Designing a minibinder against endolysin

Target endolysin sequence: MKLDKNVQRKAFLDMIAYSEGTDNGRQPTKDRGYDVIVGGKLFSDYSKHPGVYVKLNAKLTSSAAGRYQVLEKFAKHYMKQLGLPDFGPASQDKIALQLIRECKALADIDEGRIHEAIHKCRSRWASLPGAGYGQHEQKIEKLIEVFKKAGGVVLD

Starting minibinder, 83 residues: EIEKKFVRAAAKFATGQPDAEAKKYLRELRKLAKDNPEAADEFFTQMMSRFGGMSGAVGAKVEQLWNALDDGDEEKYEALIDQ

In silico complex, binder last:
């Protein structure tokens, strides 16, 4: 069966945004989670990663921002690597797709092996099931449901 | 060429609490980076290849360590590895 890879990839990114809590129906956002800073505040200047450091607890400060919660140092690295002109929605999607490509999961997504794709990407997004970093992990059943509601097809 | 022991020590810090050997290497890395900025850049390159884009606490810990090393902030660097 030949799937529409653009539909599959968009649905997977929607699933990641749900998993990271930026586009889940509860996080306030003016732009589908692309404008979310960790902790829930929003940013408006897409010319660059916002570079806002939020103290999450006594020992941890984070700059995670955008739909896929990318840290400032990592965003700058991928923006340079990919030649991106800004940190706007299209650029954020390209960064996330590059992370997925580095996990060797793009073909799995395109071909409907979504359980395999989630497993392969678990090292890059701590909220994915099986990540093992001691943080809250989403349930696989819920992520598959979100992927399907976004128009994705699961064949595994 | 940065030695793999420094990358491994940073990984132990990022994913848990570093043991005494890892803390020793993290302190050596700080001294190396102060005396040889090119080695610090190579270290960050290798850390990016291992942890690039990682969300959550692991990524944040790598970023905090990187920022302290890049800023030359020895007090913050020491506090991070001893917390």
């Amino acid at each position: 069966m030949k799937l529409d890879k653009n539909v599959q990839r968009k649905a997977f990114l929607d699933m990641i945004a749900y998993s990271e809590g930026t586009d889940n129906g509860r996080q306030p956002t003016k732009d589908r989670g692309y404008d979310v800073i960790v902790g829930g505040k929003l940013f408006s200047d897409y010319s660059k990663h916002p570079g806002v450091y939020v103290k999450l607890n006594a020992k941890l400060t984070s700059s995670a921002a955008g739909r896929y919660q990318v840290l400032e140092k990592f965003a700058k690295h991928y923006m340079k690597q990919l030649g991106l002109p800004d940190f706007g929605p299209a650029s954020q999607d390209k960064i996330a797709l590059q992370l997925i490509r580095e996990c060797k999961a793009l073909a799995d997504i395109d071909e409907g092996r979504i359980h395999e794709a989630i497993h392969k990407c678990r090292s890059r997004w701590a909220s994915l099931p099986g990540a093992g970093y001691g943080q809250h992990e989403q349930k696989i059943e819920k992520l598959i449901e979100v992927f399907k509601k976004a128009g994705g097809v699961v064949l595994d | 060429e940065i030695e793999k022991k420094f990358v491994r020590a940073a990984a132990k810090f990022a994913t848990g609490q570093p043991d005494a050997e890892a803390k020793k290497y993290l302190r050596e890395l700080r001294k190396l980076a102060k005396d040889n900025p090119e080695a610090a850049d190579e270290f960050f390159t290798q850390m990016m290849s291992r942890f690039g884009g990682m969300s959550g606490a692991v990524g944040a810990k790598v970023e905090q360590l990187w920022n302290a090393l890049d800023d030359g902030d020895e007090e913050k660097y020491e506090a991070l590895i001893d917390q």

The binder starts with its third and fourth helices, and the loop between them, facing the target. The site includes a target helix bearing Glu72, Lys73, Phe74 and His77, a strand running from Leu60 to Ser62, and nearby Tyr53, Ser63, Arg124, Tyr133 and Gln135. All structures here are computed, so every effect on binding is a prediction, not a measurement. Each design makes swaps in the binder that is best so far, called the template.

1. Q: What do F51N, E63R and N67D do to the starting binder? A: Predicted affinity decreases sharply, and no reliable pose emerges. In the template, binder Glu63 hydrogen-bonds to target Tyr53, Ser63 and the backbone of Glu72 and Lys73. Arginine probably cannot replace that acceptor, though the other swaps may contribute.

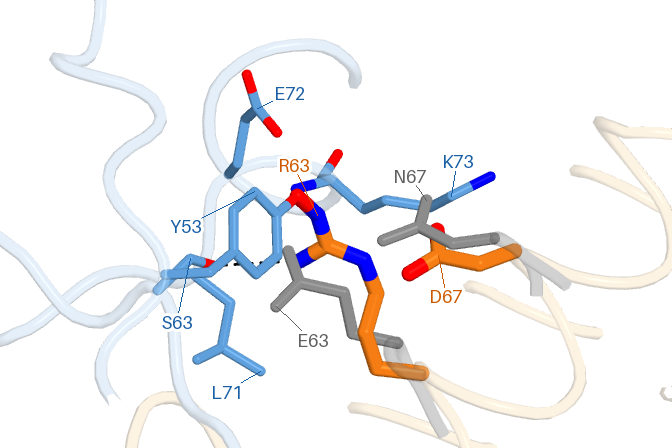
E63R and N67D near target Tyr53, Ser63 and Lys73, with old side chains gray, new ones orange and target residues blue. Here and below, any dashes link polar atoms that lie close in one sampled model; some don't hold up in repeat predictions, and the text doesn't count them.

2. Q: How does a design with A10V, Q64M and W66F fare? A: Predicted affinity increases, and this becomes the template. Binder Met64 trades glutamine's hydrogen bond to the target Thr61 backbone for packing against Leu60 and Thr61, plausibly a better match for that leucine. Binder Phe66 keeps tryptophan's contact with target Lys73 but not Phe74, while binder Val10 makes no lasting target contact.

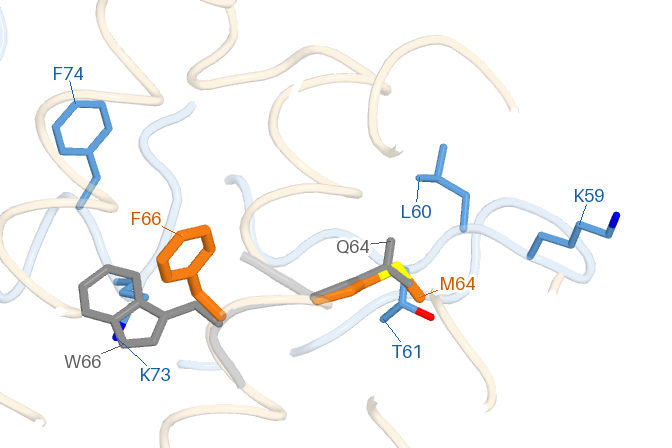
Q64M and W66F beside target Leu60, Thr61, Lys73 and Phe74.

3. Q: What follows from the loop swaps G53D, M54E and G56K? A: Predicted affinity decreases greatly, so the template stays. Binder Met54 lies against target Val70, Phe74 and Leu99 in the template, a nonpolar patch unlikely to welcome a charge. The new design cannot be placed with confidence, so its contacts are unknown.

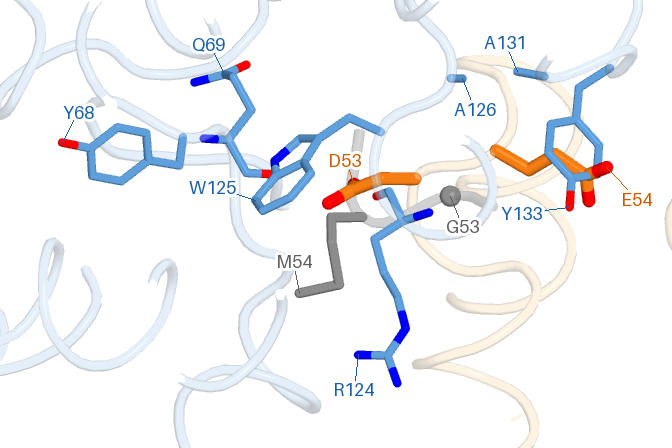
M54E and G53D laid onto the template's pose, near target Tyr68, Arg124 and Trp125.

4. Q: What happens with T45Y, S49W, G53D and E63K? A: There is a large decrease in predicted affinity, with no dependable pose. Binder Thr45 had rested on target His77, and binder Glu63 had bonded to the backbone at target Lys73. A lysine replacing that glutamate would probably forfeit its bonds and face a like charge.

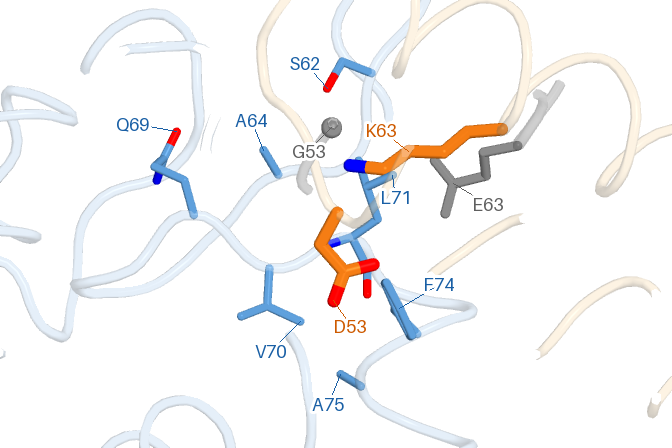
E63K and G53D laid onto the template's pose, near target Ser62, Leu71 and Phe74.

5. Q: How do F44Y, S49G, G53T and A60L compare with the template? A: Predicted affinity decreases. Binder Thr53 gains packing on target Ser123, Arg124 and Tyr133, and the new leucine reaches target Leu71. However, binder Ala57 loses target Leu60 and Gln135, and binder Met64 loses target Thr61. The larger side chains may displace their neighbours.

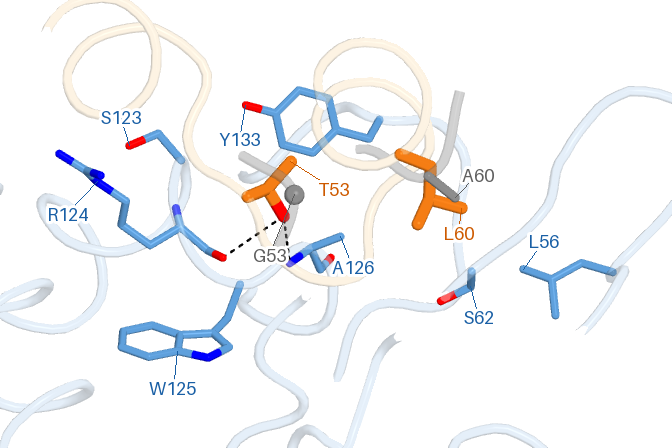
A60L and G53T with target Ser62, Ser123, Arg124 and Tyr133.

6. Q: What is the effect of T45S, M48V and A60E? A: Predicted affinity increases, and all three swaps carry forward. Where alanine only packed, binder Glu60 hydrogen-bonds to target Ser62 and also lies against Leu71. Binder Val48 meets target Phe74, His77 and Tyr78, whereas methionine met Leu71 and Phe74. Either the polar bond or the compact fit among rings could outweigh binder Ser45's fainter contact with target His77.

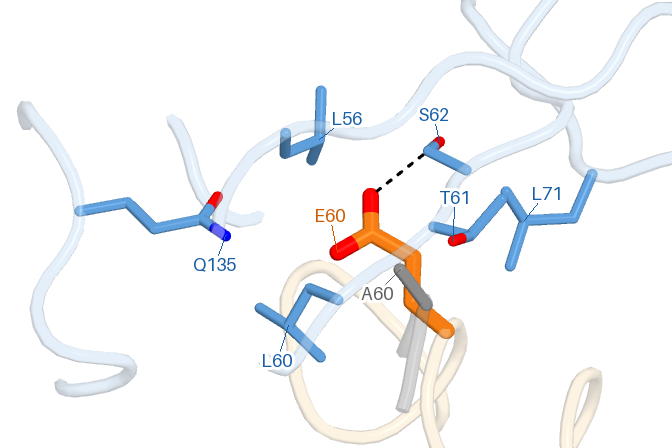
A60E among target Leu60, Ser62 and Leu71.

7. Q: Where do E60Y, N67E and Q83T lead? A: Predicted affinity decreases steeply. Binder Tyr60 adds packing on target Leu56 and Leu60 but gives up the Ser62 hydrogen bond. Binder Glu67 still bonds to target Tyr53, yet sits near Glu72, so repulsion may add to the cost.

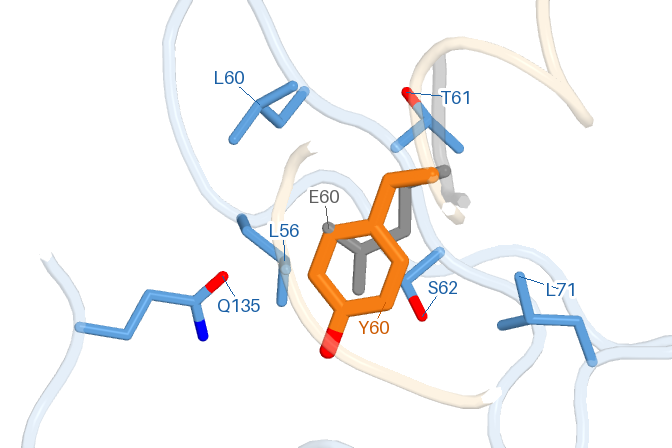
E60Y among target Leu56, Leu60, Ser62 and Leu71.

8. Q: What comes of S45D, F66L and D70R? A: A large decrease in predicted affinity follows. Binder Asp70 forms a salt bridge with target Lys73, whereas arginine finds no stable partner. That loss is a likely cause, although binder Phe44 also loses target Lys73 and binder Val48 loses target Tyr78. Binder Leu66 keeps phenylalanine's packing partner.

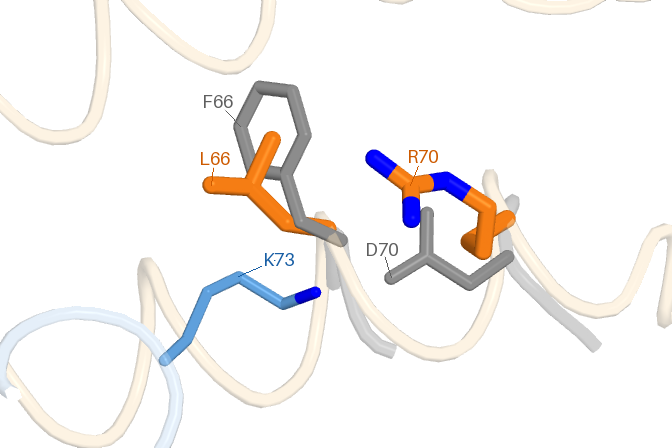
F66L and D70R beside target Lys73.

9. Q: How does the binder respond to G52E, G59Y and E63Y? A: Its predicted affinity decreases markedly, and its placement becomes uncertain. Binder Gly59 grazes target Leu71 and Phe74 in the template, perhaps leaving no room for a ring. The design also removes binder Glu63's hydrogen-bonding carboxylate.

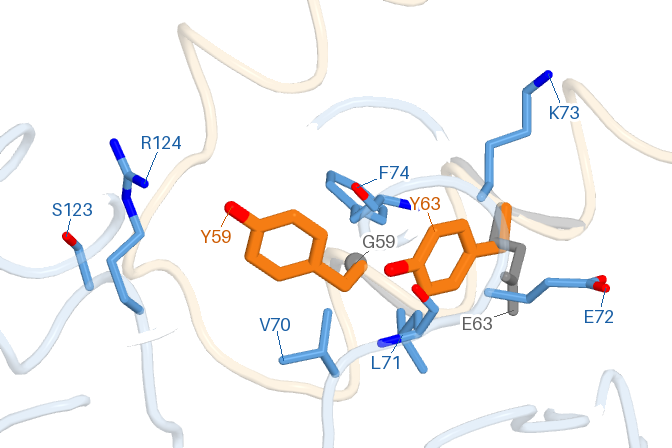
E63Y and G59Y laid onto the template's pose, near target Leu71, Lys73 and Phe74.

10. Q: What about V48S, G53V, M54W and N67D? A: Predicted affinity decreases sharply. Binder Trp54 only brushes target Phe74, where methionine packed, and binder Ser48 replaces packing on target Tyr78 with hydrogen bonding. Binder Asp67 exchanges a bond to target Tyr53 for a salt bridge with Lys73. The polar gains apparently do not repay the losses.

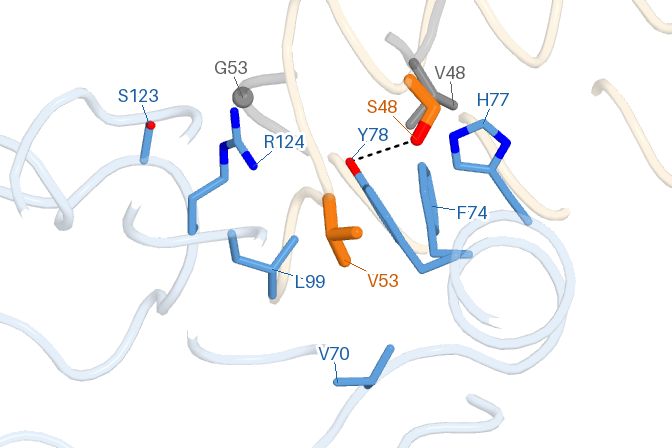
V48S and G53V with target Phe74, His77, Tyr78 and Ser123.

11. Q: What do V48M, G56D and G59K change? A: Predicted affinity decreases greatly. Binder Met48 keeps target Phe74 but loses His77 and Tyr78, while binder Asp56 approaches the like charge of target Glu20. Binder Glu63 also loses its bond to target Tyr53. A new bond from binder Lys59 to the target Arg124 backbone seems insufficient compensation.

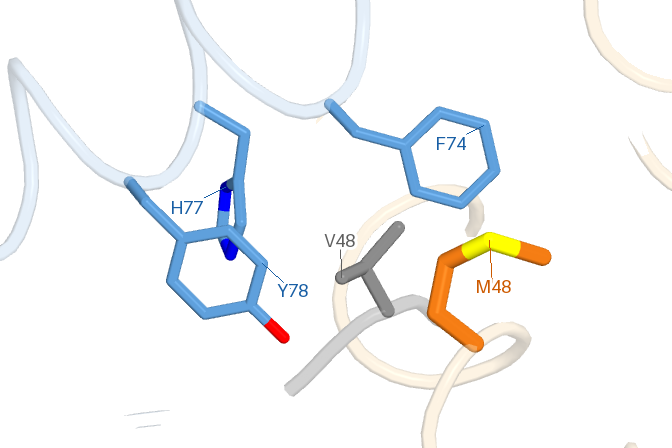
V48M against target Phe74, His77 and Tyr78.

12. Q: How do S55I, M64Y and Q83Y perform? A: The design's predicted affinity decreases. Binder Ile55 reaches target Phe74 but abandons serine's bond to the Ser123 backbone. Binder Tyr64 only skims target Thr61, where methionine covered Leu60 and Thr61. These losses may outweigh gains such as binder Tyr83 resting on target Lys59.

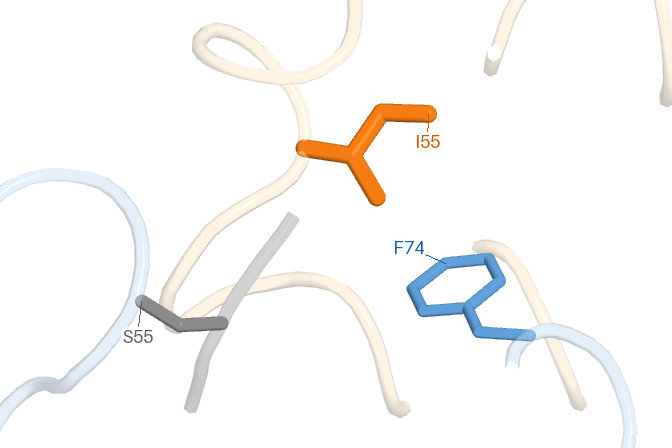
S55I near target Phe74, with the old binder laid onto the new pose.

13. Q: What results from F51Y, G53A, A57P and V58A? A: Predicted affinity increases, making this the template. Binder Gly53 hardly reached target Arg124, but alanine nestles against target Phe74 and Tyr78, and its backbone bonds to Tyr78 and Arg124. Binder Pro57 packs against target Leu60, Tyr133 and Gln135, where alanine made only glancing contact. Binder Ala58 retains target Tyr133, and binder Tyr51 grazes target Arg124. Alanine and proline may also help by stiffening the loop and the start of the helix.

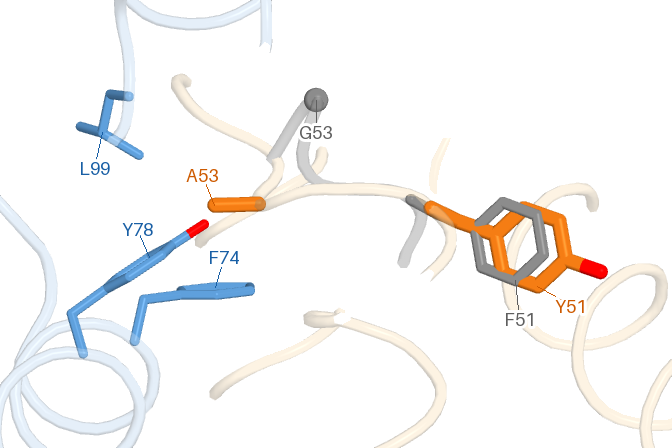
G53A and F51Y near target Phe74, Tyr78 and Leu99, with the old binder laid onto the new pose.

14. Q: What is the outcome of D41P, F44W, E60F and E63V? A: Predicted affinity decreases steeply. Binder Phe60 and Val63 both touch target Leu71, but the glutamates' bonds to target Tyr53, Ser62, Ser63 and the helix backbone disappear. Binder Trp44 keeps phenylalanine's partners. Nonpolar packing seems a poor substitute for that polar network.

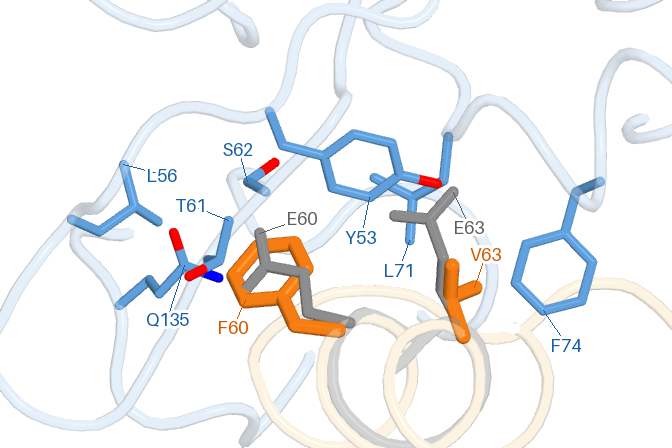
E63V and E60F among target Tyr53, Ser62, Leu71 and Phe74.

15. Q: How does a design with Y51I, P57S, E60I and F66W compare? A: Predicted affinity decreases. Binder Ile60 cannot keep the bond to target Ser62, and binder Ser57 trades proline's packing for a bond to the target Tyr133 backbone. Binder Ala53 also stops packing against target Phe74 and Tyr78, suggesting that the loop shifts.

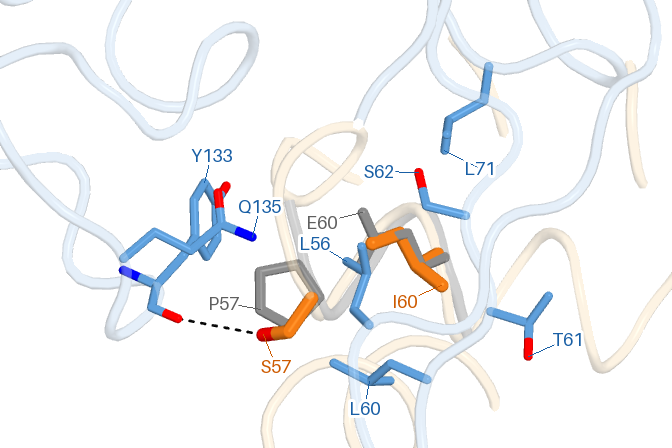
E60I and P57S with target Leu60, Ser62, Tyr133 and Gln135.

16. Q: What happens with F44Y, A53S and E60A? A: Predicted affinity decreases sharply, leaving the template in place. Binder Ser53 lies against target Tyr133 instead of Phe74, Tyr78 and Arg124, and binder Ala60 lacks the bond to target Ser62. Binder Ser55 also loses its bond to target Ser123. Binder Tyr44 keeps the same partners, so the other swaps are likelier causes.

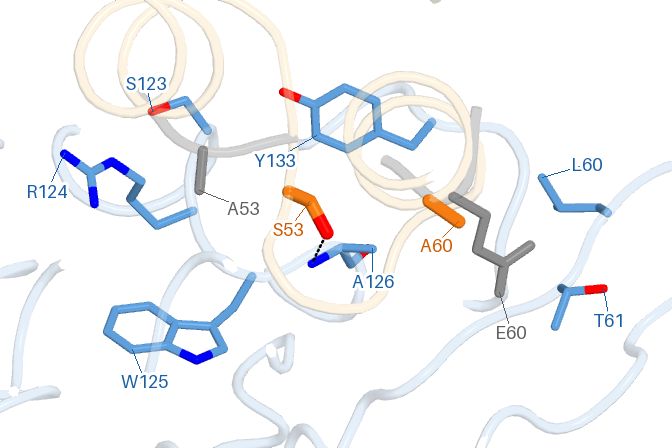
A53S and E60A near target Leu60, Arg124 and Tyr133, with the old binder laid onto the new pose.

The best overall is design 13, with predicted affinity far above the start. It carries A10V, T45S, M48V, F51Y, G53A, A57P, V58A, A60E, Q64M and W66F.

Final sequence: EIEKKFVRAVAKFATGQPDAEAKKYLRELRKLAKDNPEAADEFFSQMVSRYGAMSGPAGEKVEMLFNALDDGDEEKYEALIDQ

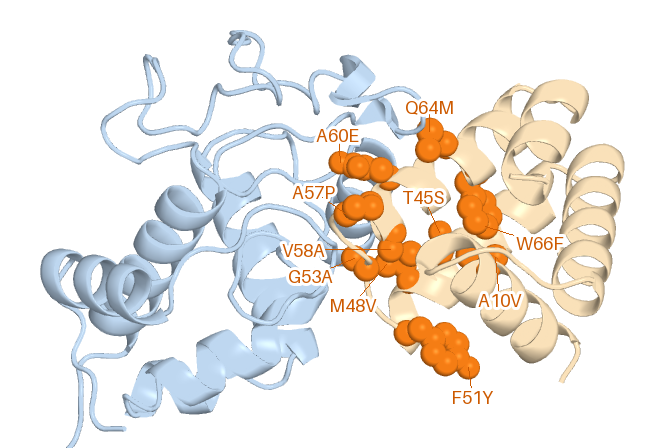
The final complex, with the target pale blue, the binder pale orange and side chains that differ from the start as orange spheres.

Because the swaps come in groups, preferences at single positions are inferences. The predictions favor binder carboxylates with specific partners: Glu63 for target Tyr53, Ser63 and the backbone of Glu72 and Lys73, Glu60 for target Ser62, and Asp70 for target Lys73. Neutral binder Asn67 adds a bond to target Tyr53.

Around these, they favor well-fitted nonpolar side chains. Binder Phe44, Val48, Ala53 and Val62 gather around target Phe74, binder Pro57 and Ala58 meet target Tyr133, and binder Met64 covers target Leu60 and Thr61. Small, polar binder Ser55 ties the loop to the target backbone from Ser123 to Trp125.

The predictions disfavor designs that replace binder Glu63, put large nonpolar or aromatic groups at position 60, make position 67 acidic, reverse the charge at 70, or add charge or much bulk to the loop from 52 to 56 or to Gly59.